Q: The target is a plasmid stabilization protein from Actinomycetes, and the binder is an antibody Fv. What are the sequences?

Target: MAERSRHPKKDVERALSRAEANQLKVEQNTNRGHKWGDVGCQDTDHAKKSVWSTPRNPGNHAKDLDKYTDGHKDHGR

Starting Fv: VH: EVKLQESGPGLVAPSQSLSITCTVSGFSDTGPLVNWVRQPPGKGLEWLGMIISPRSAYYNSALKSRLSISKDNSKSQVFLKMNSLQTDDTARYYCARYEFLNGYLVIYYWGQGTSVTVSS VL: DIELTQSPASLAVSLGQRATISCRASKSVLMSDVNFLFWYQQKPGQPPKLLIYLGSIKASGVPDRFWGSGSGTDFTLNIHPVEEEDAATYYCQHRTPSPNTFGAGTKLEIK

Predicted complex (target, then binder):
């Protein structure tokens, strides 16, 4: 079972954990420094939300991730 | 208002397959995200699985070799299939749907369940 | 896979007294400061009804005499004062984040 690592920014990690708890998929990018990964619906072509490794404002980035989660919690949208 | 209605065969012979349909309707019914739970007579609740998307479901590890959950978003229906039934699969089968409470999906809406008896 | 152990399997409590029902998880259900532990009430002939979510938050319409406590692996559901309509079976349930599992249930009877 491949598990993602924790995001280094506490606020971002909280938002990622909340996304997973609401059945969204969090994928870590193992090959790139600027982009940590993505959040998205598991089986749809809905637009994914990028997760940055060192966002300028981690609190605002976490809020953006929370907004994505709130809009996609039903997966079938 | 969110409503769930299970529909199943009632009586099934041993070794056969069970198919149950959960029809979901209500407030923001844009696609079913549904858990299946069963309860043998006089016994506790047993979670069977849940479907997240047409291609992604999670199953109770003890039962997963016999279970398949699928959905048809156009009809707001979720299907449970269970193979190789035995008499101890006799139970009331529920579907249950999440509500979004305080930022989290929580199992909140339950159907009345459908009774399935496995007997010759 | 996280197993939930409820105790006791049944209890009888006099009107007005306290009922305490325990749920122990084999592994922590705490993730990022959130406990993924839920309590349900089931009366005979009815589907389960959500009482407590995320360890301690009461669902809408649940009386103040119900409250949940605990964190990580050890959780309790408390009912005080116990009333006639509280006769039911109580289940804990987890998700972390999947799959879900229910405890075996605790039957509460009123003496």
């Amino acid at each position: 079972m491949a598990e993602r690592s924790r995001h280094p920014k506490k606020d971002v990690e909280r938002a990622l954990s909340r996304a997973e708890a609401n059945q969204l998929k969090v994928e870590q990018n193992t090959n790139r420094g600027h982009k940590w990964g993505d959040v998205g619906c598991q089986d749809t072509d809905h637009a994914k939300k990028s997760v940055w490794s060192t966002p300028r404002n981690p609190g605002n980035h976490a809020k953006d991730l929370d907004k994505y989660t709130d809009g996609h919690k039903d997966h079938g949208r | 208002e969110v409503k769930l209605q299970e529909s199943g065969p009632g009586l099934v012979a041993p070794s056969q397959s069970l198919s149950i349909t959960c029809t979901v309707s209500g407030f923001s019914d844009t696609g079913p995200l549904v858990n299946w739970v069963r309860q043998p007579p006089g016994k506790g609740l047993e979670w069977l699985g849940m479907i997240i998307s047409p291609r992604s479901a999670y199953y109770n590890s003890a039962l997963k070799s016999r279970l398949s959950i699928s959905k048809d978003n156009s009809k707001s229906q979720v299907f449970l299939k269970m193979n190789s039934l035995q008499t101890d699969d006799t139970a009331r089968y529920y579907c249950a749907r999440y509500e979004f409470l305080n930022g989290y999906l929580v199992i909140y809406y339950w159907g009345q369940g459908t009774s399935v008896t496995v007997s010759s | 896979d996280i197993e939930l152990t409820q105790s006791p399997a049944s209890l009888a409590v006099s009107l007005g007294q306290r009922a305490t029902i325990s749920c122990r998880a084999s592994k922590s259900v705490l993730m990022s400061d959130v406990n993924f532990l839920f309590w349900y009430q089931q009366k005979p002939g009815q589907p389960p009804k959500l009482l407590i979510y995320l360890g301690s938050i009461k669902a809408s319409g649940v009386p103040d005499r119900f409250w949940g406590s605990g964190s990580g692996t050890d959780f309790t559901l408390n009912i005080h004062p116990v009333e006639e309509e509280d006769a039911a079976t109580y289940y804990c349930q987890h998700r972390t984040p999947s799959p879900n599992t229910f405890g075996a249930g605790t039957k509460l009877e009123i003496k």

A: Residues are numbered straight along each chain. Every structure and binding outcome here is computed, judged from modelled complexes and how their interfaces score, and none is measured.

Q: Take VH L33→I in CDR-H1 with VL M31→I in CDR-L1. L33 makes only slight contact with target K73, and M31 has no steady contact. Is this variant predicted to bind the target more strongly?

A: Yes, it is predicted to bind more strongly, and both substitutions enter the reference. VH I33 now packs against target Q23, while VL I31 still touches nothing steadily. The new I33 contact is a plausible source of the gain, though the pair is not separated.

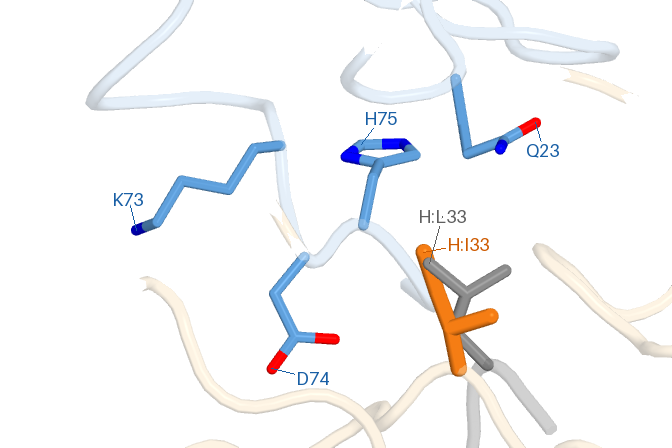
VH L33→I beside target residues Q23, K73, D74 and H75, with the old side chain in gray, the new one in orange and the target in blue. The close-ups each come from a single predicted structure, whose polar contacts are dashed; the text counts only contacts that most of the models share.

Q: Next, VH R55→S in CDR-H2 and VH Y104→R in CDR-H3. R55 packs against target D43, and Y104 lies on target R18 and A21. If we make both, do we lose predicted affinity?

A: Yes, predicted affinity falls a long way, so the reference is unchanged. The model finds no reliable placement for this variant, leaving no new contacts to read. One likely factor is that R104 brings positive charge towards R18, which is also positive, but R55→S could matter as much.

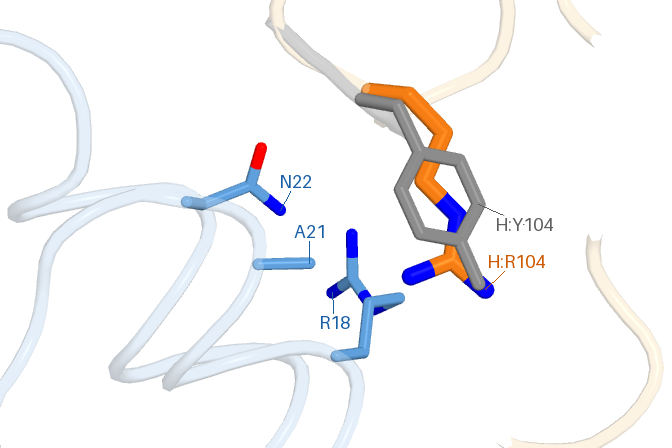
VH Y104→R laid onto the earlier design's pose, near target R18, A21 and N22.

Q: Staying in CDR-H3, consider VH F100→L with VH G103→D. F100 packs on target D70 and K73, and the backbone of G103 hydrogen-bonds to target R18 and N22. In a hypothetical where the reference acquires both, which direction would binding move?

A: Sharply downward, by prediction, and neither is kept. The binding pose is too uncertain to show what L100 or D103 would touch. Leucine lacks the aromatic ring of F100, which may contribute, but the two effects can't be told apart.

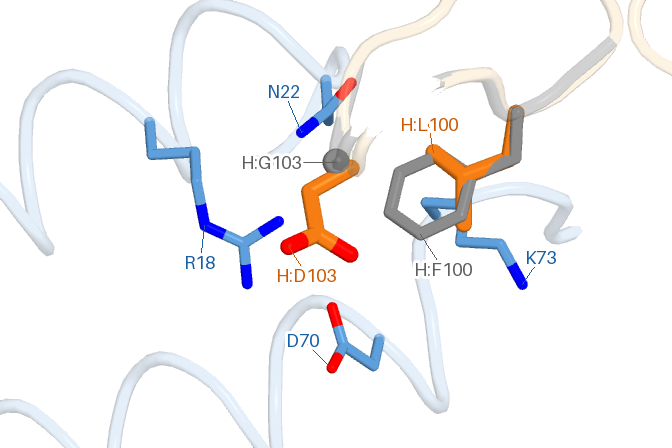
VH F100→L and G103→D laid onto the earlier design's pose, with target R18, N22, D70 and K73.

Q: What about VH R55→G with VH F100→Y? R55 still packs on target D43, and F100 on D70 and K73. Is the pair harmful or helpful?

A: Harmful, apparently: predicted binding is far weaker, and the reference stands. Again there is no trustworthy pose. Glycine removes the whole charged side chain that faces the acidic D43, a likely cost, but this variant alone can't say how F100→Y behaves.

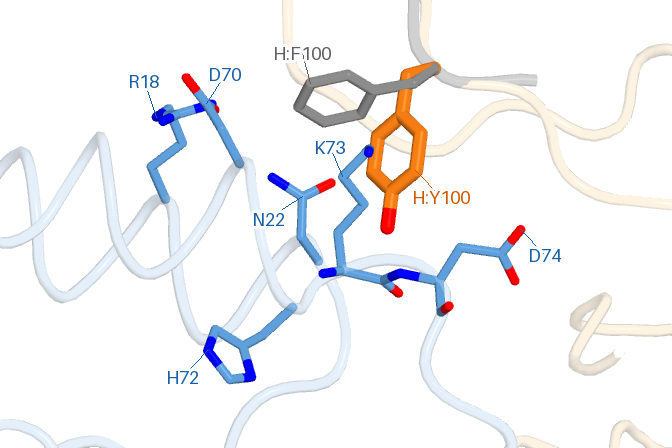
VH F100→Y laid onto the earlier design's pose, with target R18, N22, D70, H72, K73 and D74.

Q: Now VH I33→L, which restores the starting residue, together with VL P97→V in CDR-L3. I33 packs on target Q23, and the backbone of P97 hydrogen-bonds to that same Q23. Is this variant predicted to bind more strongly?

A: No, it is predicted to bind far more weakly, and I33 and P97 stay. L33 packs on target H75 instead of Q23, and V97 has no steady contact. Losing both contacts with Q23 may explain the drop, without showing which loss counts more.

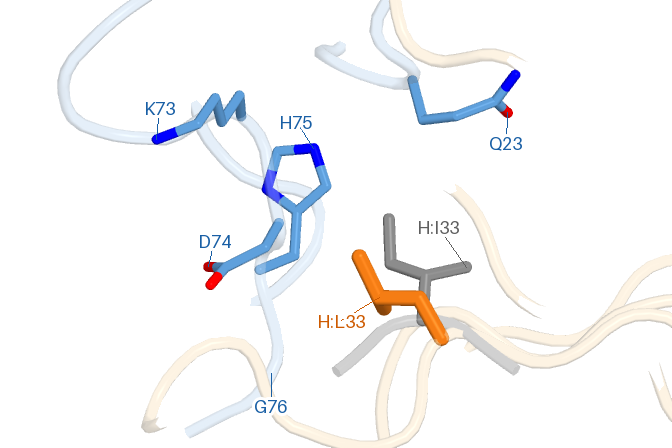
VH I33→L with target Q23, K73, D74, H75 and G76.

Q: Consider VH S56→Y in CDR-H2 with VL S32→G in CDR-L1. S56 hydrogen-bonds to target Q42 and, through its backbone, to D43; VL S32 hydrogen-bonds to target S17. If we make these, does predicted affinity fall?

A: Yes, it falls, and the reference keeps both serines. Y56 packs on Q42 without a hydrogen bond, and G32 touches nothing steadily. VH P54 gains packing on target R77, but VH I52 loses Q23. The lost polar contacts are a reasonable suspect.

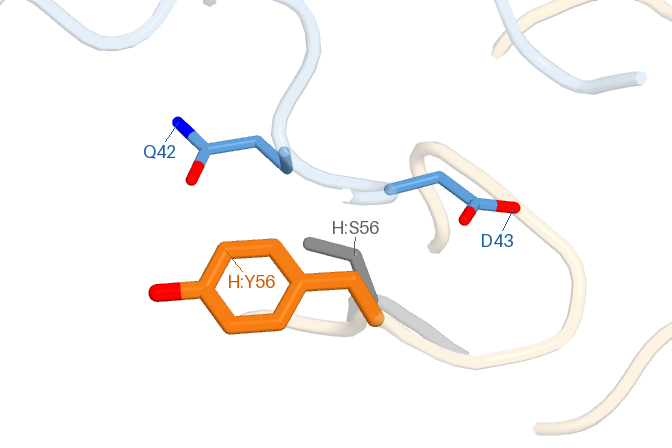
VH S56→Y with target Q42 and D43.

Q: Back in CDR-H3, take VH E99→S with VH L105→N. E99 has no steady target contact; L105 packs on target N22 and hydrogen-bonds to it through its backbone. In a hypothetical where the reference acquires both, which way would binding move?

A: Upward, most likely, and both join the reference. N105 keeps the backbone bond to N22, while its side chain hydrogen-bonds to the backbone of target K73; it also bonds with Q23. S99 still touches nothing steadily. A polar side chain seems to suit these polar surroundings better than leucine, though E99→S came along with it.

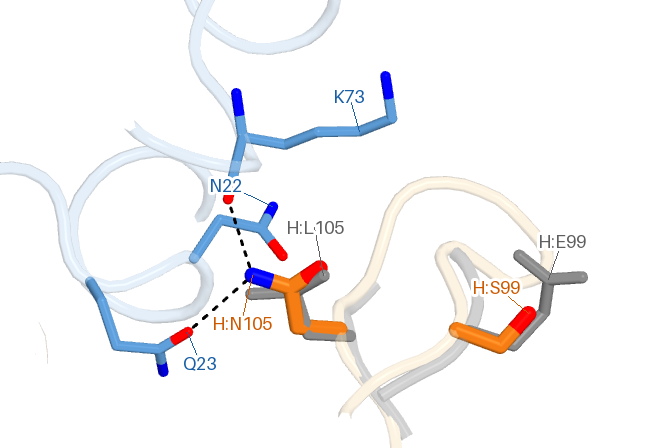
VH L105→N and E99→S with target N22, Q23 and K73.

Q: With N105 in place, what of VH I33→H plus VH N105→E? I33 now packs on target Q23 and H75, and N105 makes the bonds just described. Harmful or helpful?

A: Harmful, apparently, and by a large margin in the predictions, so I33 and N105 remain. No dependable pose emerges, so the contacts can't explain the result or divide the blame.

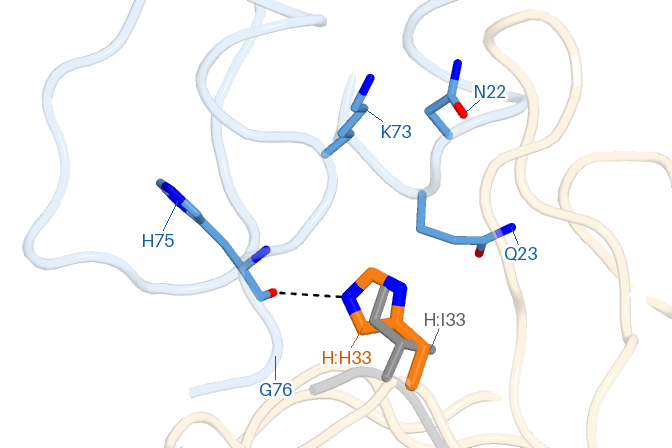
VH I33→H with target N22, Q23, K73, H75 and G76.

Q: Try VH S56→H with VH G103→H. S56 hydrogen-bonds to and packs on target Q42; G103 makes its backbone bonds to R18 and N22. Is this variant predicted to bind more strongly?

A: No, it is predicted to bind more weakly, and neither histidine is kept. H103 retains the backbone bonds and adds packing on R18. H56 packs on Q42 and D43 but loses the hydrogen bond to Q42, as Y56 did, which may be the cost.

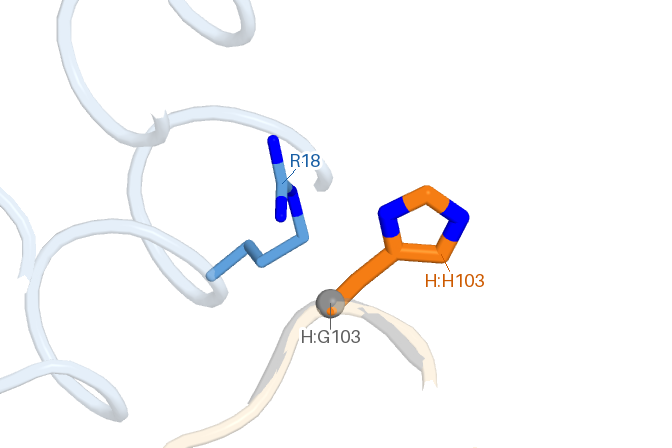
VH G103→H with target R18.

Q: VH D29 in CDR-H1 sits near target D74, a like-charge clash, and the VH S53 side chain in CDR-H2 hydrogen-bonds to the backbone of target Q42. If we make D29→L and S53→N, do we lose predicted affinity?

A: Yes, we lose some, and the reference is unchanged. L29 removes the clash but gains no steady contact, and N53 keeps the bond to Q42. VH Y98 also loses its packing on Q23. These changes don't clearly account for the drop.

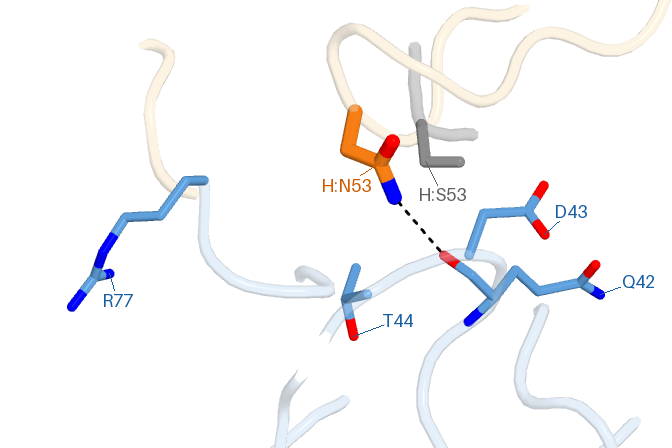
VH S53→N with target Q42, D43, T44 and R77.

Q: Consider VH I52→V in CDR-H2 with VH Y104→D. I52 packs on target Q23, Q42 and H75, and Y104 on R18 and A21. Which direction would predicted binding move if the reference acquired them?

A: Steeply downward, most likely, so I52 and Y104 stay. The model can't settle on a pose. Aspartate has no aromatic ring to cover R18 and A21, a likely problem, but the smaller V52 could also contribute.

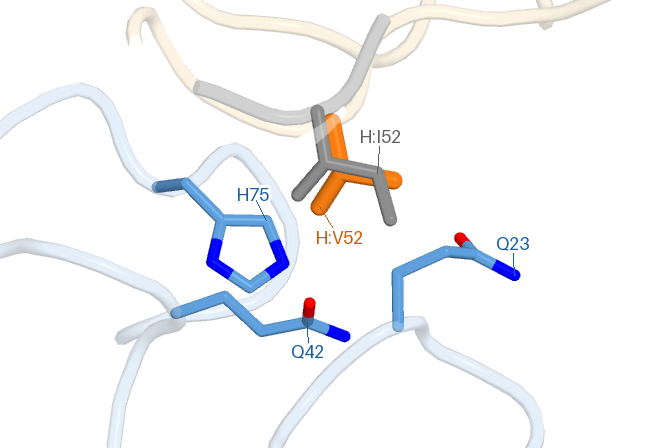
VH I52→V laid onto the earlier design's pose, with target Q23, Q42 and H75.

Q: Suppose Y104→D comes instead with VH S56→D, where S56 bonds to and packs on target Q42. Is that harmful or helpful?

A: Harmful, apparently, with another large predicted loss, and the reference holds. This pose is unreliable too. Y104→D is shared with the previous variant, which strengthens suspicion of it, but D56 would also put negative charge near target D43.

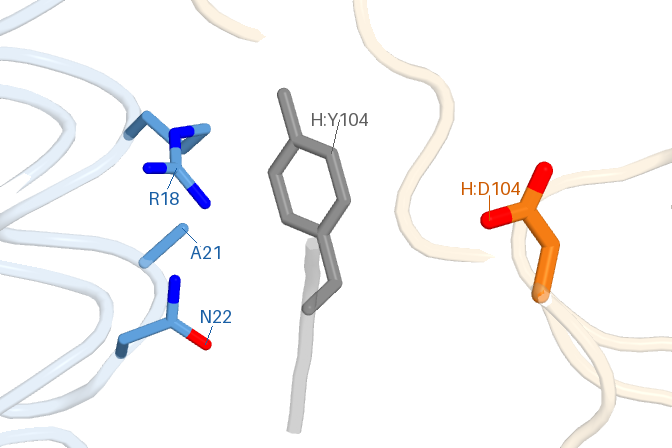
VH Y104→D laid onto the earlier design's pose, with target R18, A21 and N22.

Q: How about VH T30→F in CDR-H1 with VH R97→Y in CDR-H3? T30 only grazes target G76, and R97 has no steady contact. Is the variant predicted to bind more strongly?

A: No, it is predicted to bind more weakly, and T30 and R97 are retained. F30 packs on G76, but Y97 gains nothing steady. Meanwhile VH I33 loses Q23 and F100 loses D70, so the new contact may come at the expense of better ones.

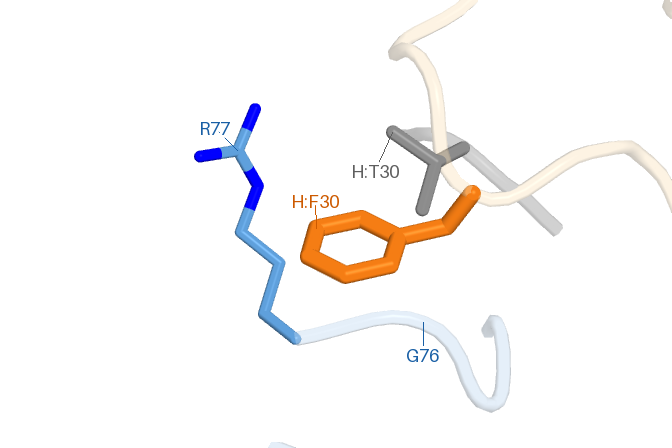
VH T30→F with target G76 and R77.

Q: Take VH G31→V in CDR-H1 with VH S53→Q. G31 lightly touches target D74, H75 and G76; S53 bonds to the backbone of Q42. If we make these, does predicted affinity suffer?

A: No, it is about the same, and with no gain the substitutions are not adopted. The Q53 side chain hydrogen-bonds to the backbone of target H75 and packs on D43, T44 and H75, while V31 has no steady contact. Swapping one set of polar contacts for another may explain the flat result.

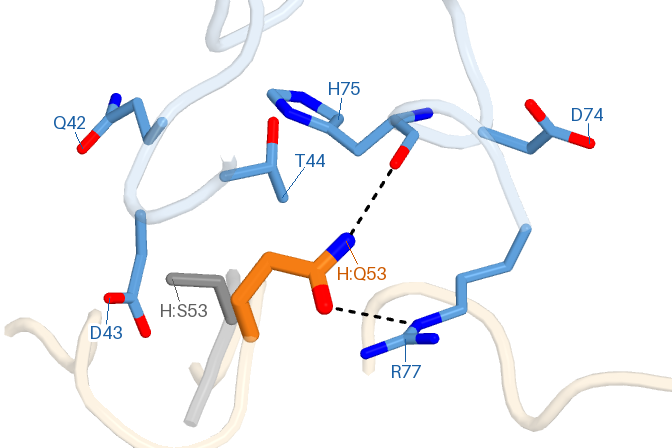
VH S53→Q with target Q42, D43, T44, D74, H75 and R77.

Q: And S53→Q paired with VL S32→Q, where S32 hydrogen-bonds to target S17? Which way would predicted binding go from the reference?

A: Downward, most likely, so both serines remain. Q53 packs on Q42 this time, and VL Q32 packs on S17 without the hydrogen bond. VH R97 gains a salt bridge with target D74, but I33 and I52 both lose H75. Since S53→Q was neutral beside G31→V, the change at VL S32 is a fair suspect, not a proven one.

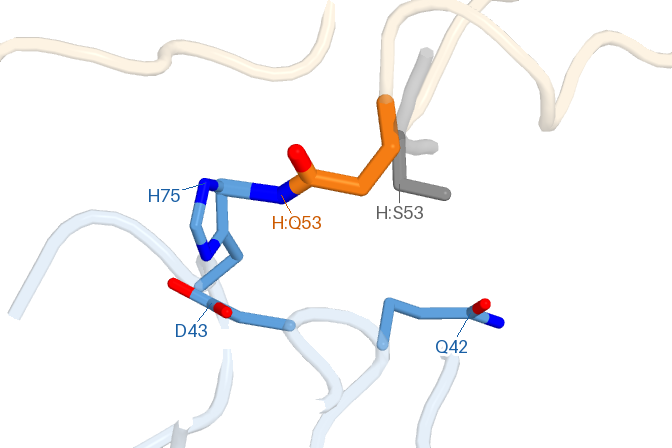
VH S53→Q with target Q42, D43 and H75.

Q: Consider VH Y104→Q with VL R95→K in CDR-L3. Y104 packs on target R18 and A21, and the R95 side chain hydrogen-bonds to the backbone of A21. Harmful or helpful?

A: Harmful, apparently, though the predicted loss is smaller than with the other Y104 substitutions. The reference is unchanged. K95 keeps its bond to A21, whereas Q104 makes only faint contact with A21 and N22. The missing aromatic packing is the likelier cause.

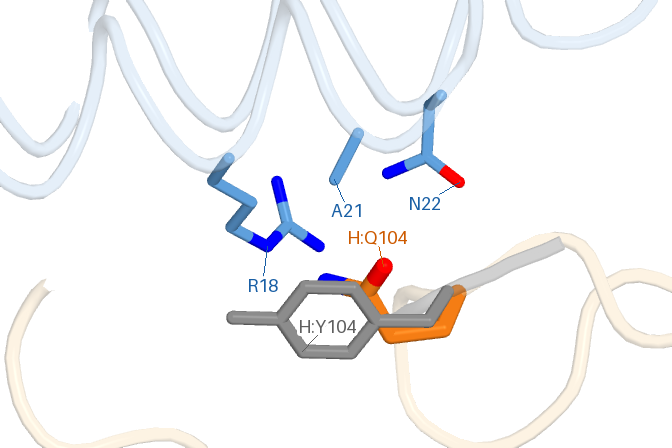
VH Y104→Q with target R18, A21 and N22.

Q: Now VH D29→S with VH G103→R. D29 sits near the like-charged target D74, and G103 makes backbone bonds to R18 and N22. Is this variant predicted to bind more strongly?

A: No, it appears comparable in the predictions, and neither substitution is taken up. R103 keeps the backbone bonds, packs on R18 and forms a salt bridge with target D66, but also sits close to R18's like charge. Those effects may offset each other. S29 makes only a light contact with R77.

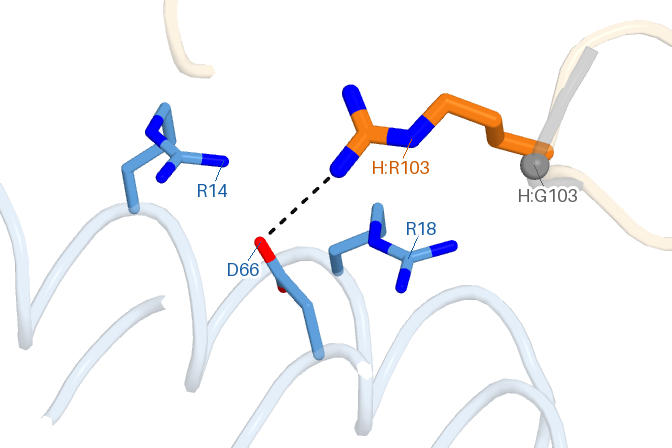
VH G103→R with target R14, R18 and D66.

Q: What if VH P32→G in CDR-H1 comes with VH F100→Y? P32 has no steady contact, and F100 packs on target D70 and K73. Do we lose predicted affinity?

A: No, we gain it, and both enter the reference. Y100 keeps the packing on D70 and K73 and adds hydrogen bonds to R18 and D70. G32 still has no steady contact, and Y98 loses Q23. The added polar contacts probably help, with P32→G's share unknown. The earlier failure with F100→Y may therefore owe more to R55→G.

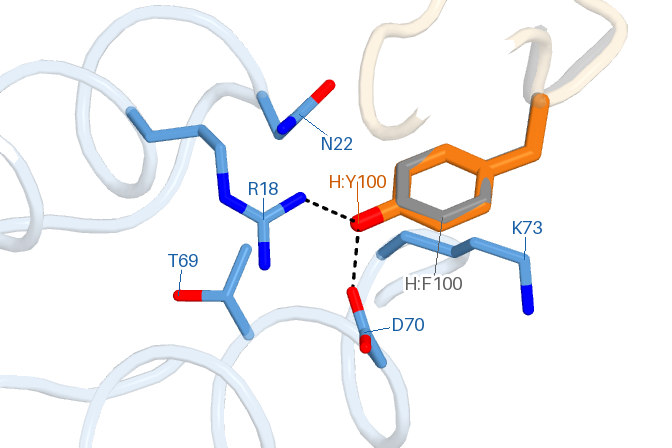
VH F100→Y with target R18, N22, T69, D70 and K73.

Q: Which design is the overall best?

A: This one, predicted to bind far more strongly than the start. It carries VH P32→G, L33→I, E99→S, F100→Y and L105→N, plus VL M31→I.

Best Fv: VH: EVKLQESGPGLVAPSQSLSITCTVSGFSDTGGIVNWVRQPPGKGLEWLGMIISPRSAYYNSALKSRLSISKDNSKSQVFLKMNSLQTDDTARYYCARYSYLNGYNVIYYWGQGTSVTVSS VL: DIELTQSPASLAVSLGQRATISCRASKSVLISDVNFLFWYQQKPGQPPKLLIYLGSIKASGVPDRFWGSGSGTDFTLNIHPVEEEDAATYYCQHRTPSPNTFGAGTKLEIK

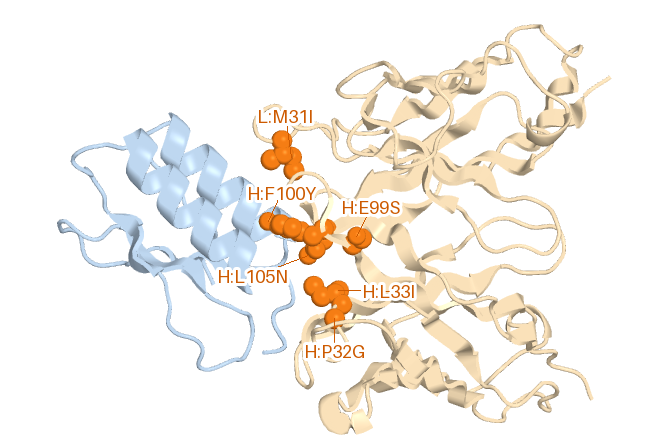
The whole complex, with the target pale blue, the binder pale orange and the side chains that differ from the start shown as orange spheres.

Q: What does this target want from a binder?

A: The predictions favor a CDR-H3 that combines aromatic packing with hydrogen bonding. VH 104 wants tyrosine over R18 and A21: arginine, aspartate and glutamine all accompany losses. VH 100 favors an aromatic ring, with tyrosine's hydroxyl group suited to the polar, charged site around R18 and D70. VH 105 favors asparagine, while glutamate there came with a large loss.

In CDR-H1 and CDR-H2, isoleucine at VH 33 and 52 suits packing on Q23 and H75, and arginine at VH 55 suits acidic D43. Small, polar serine looks best at VH 56 and VL 32, where every replacement tried came with a loss. VH 53 is more forgiving, and VH 103 tolerates arginine in one pairing while its backbone does the bonding.

The things to avoid are stripping the ring from VH 104, removing R55's charge, and trading hydrogen bonds for bulk at VH 56. Easing the D29 clash with D74 brought no predicted gain in either attempt. Most substitutions came in pairs, so these are leanings, not isolated effects.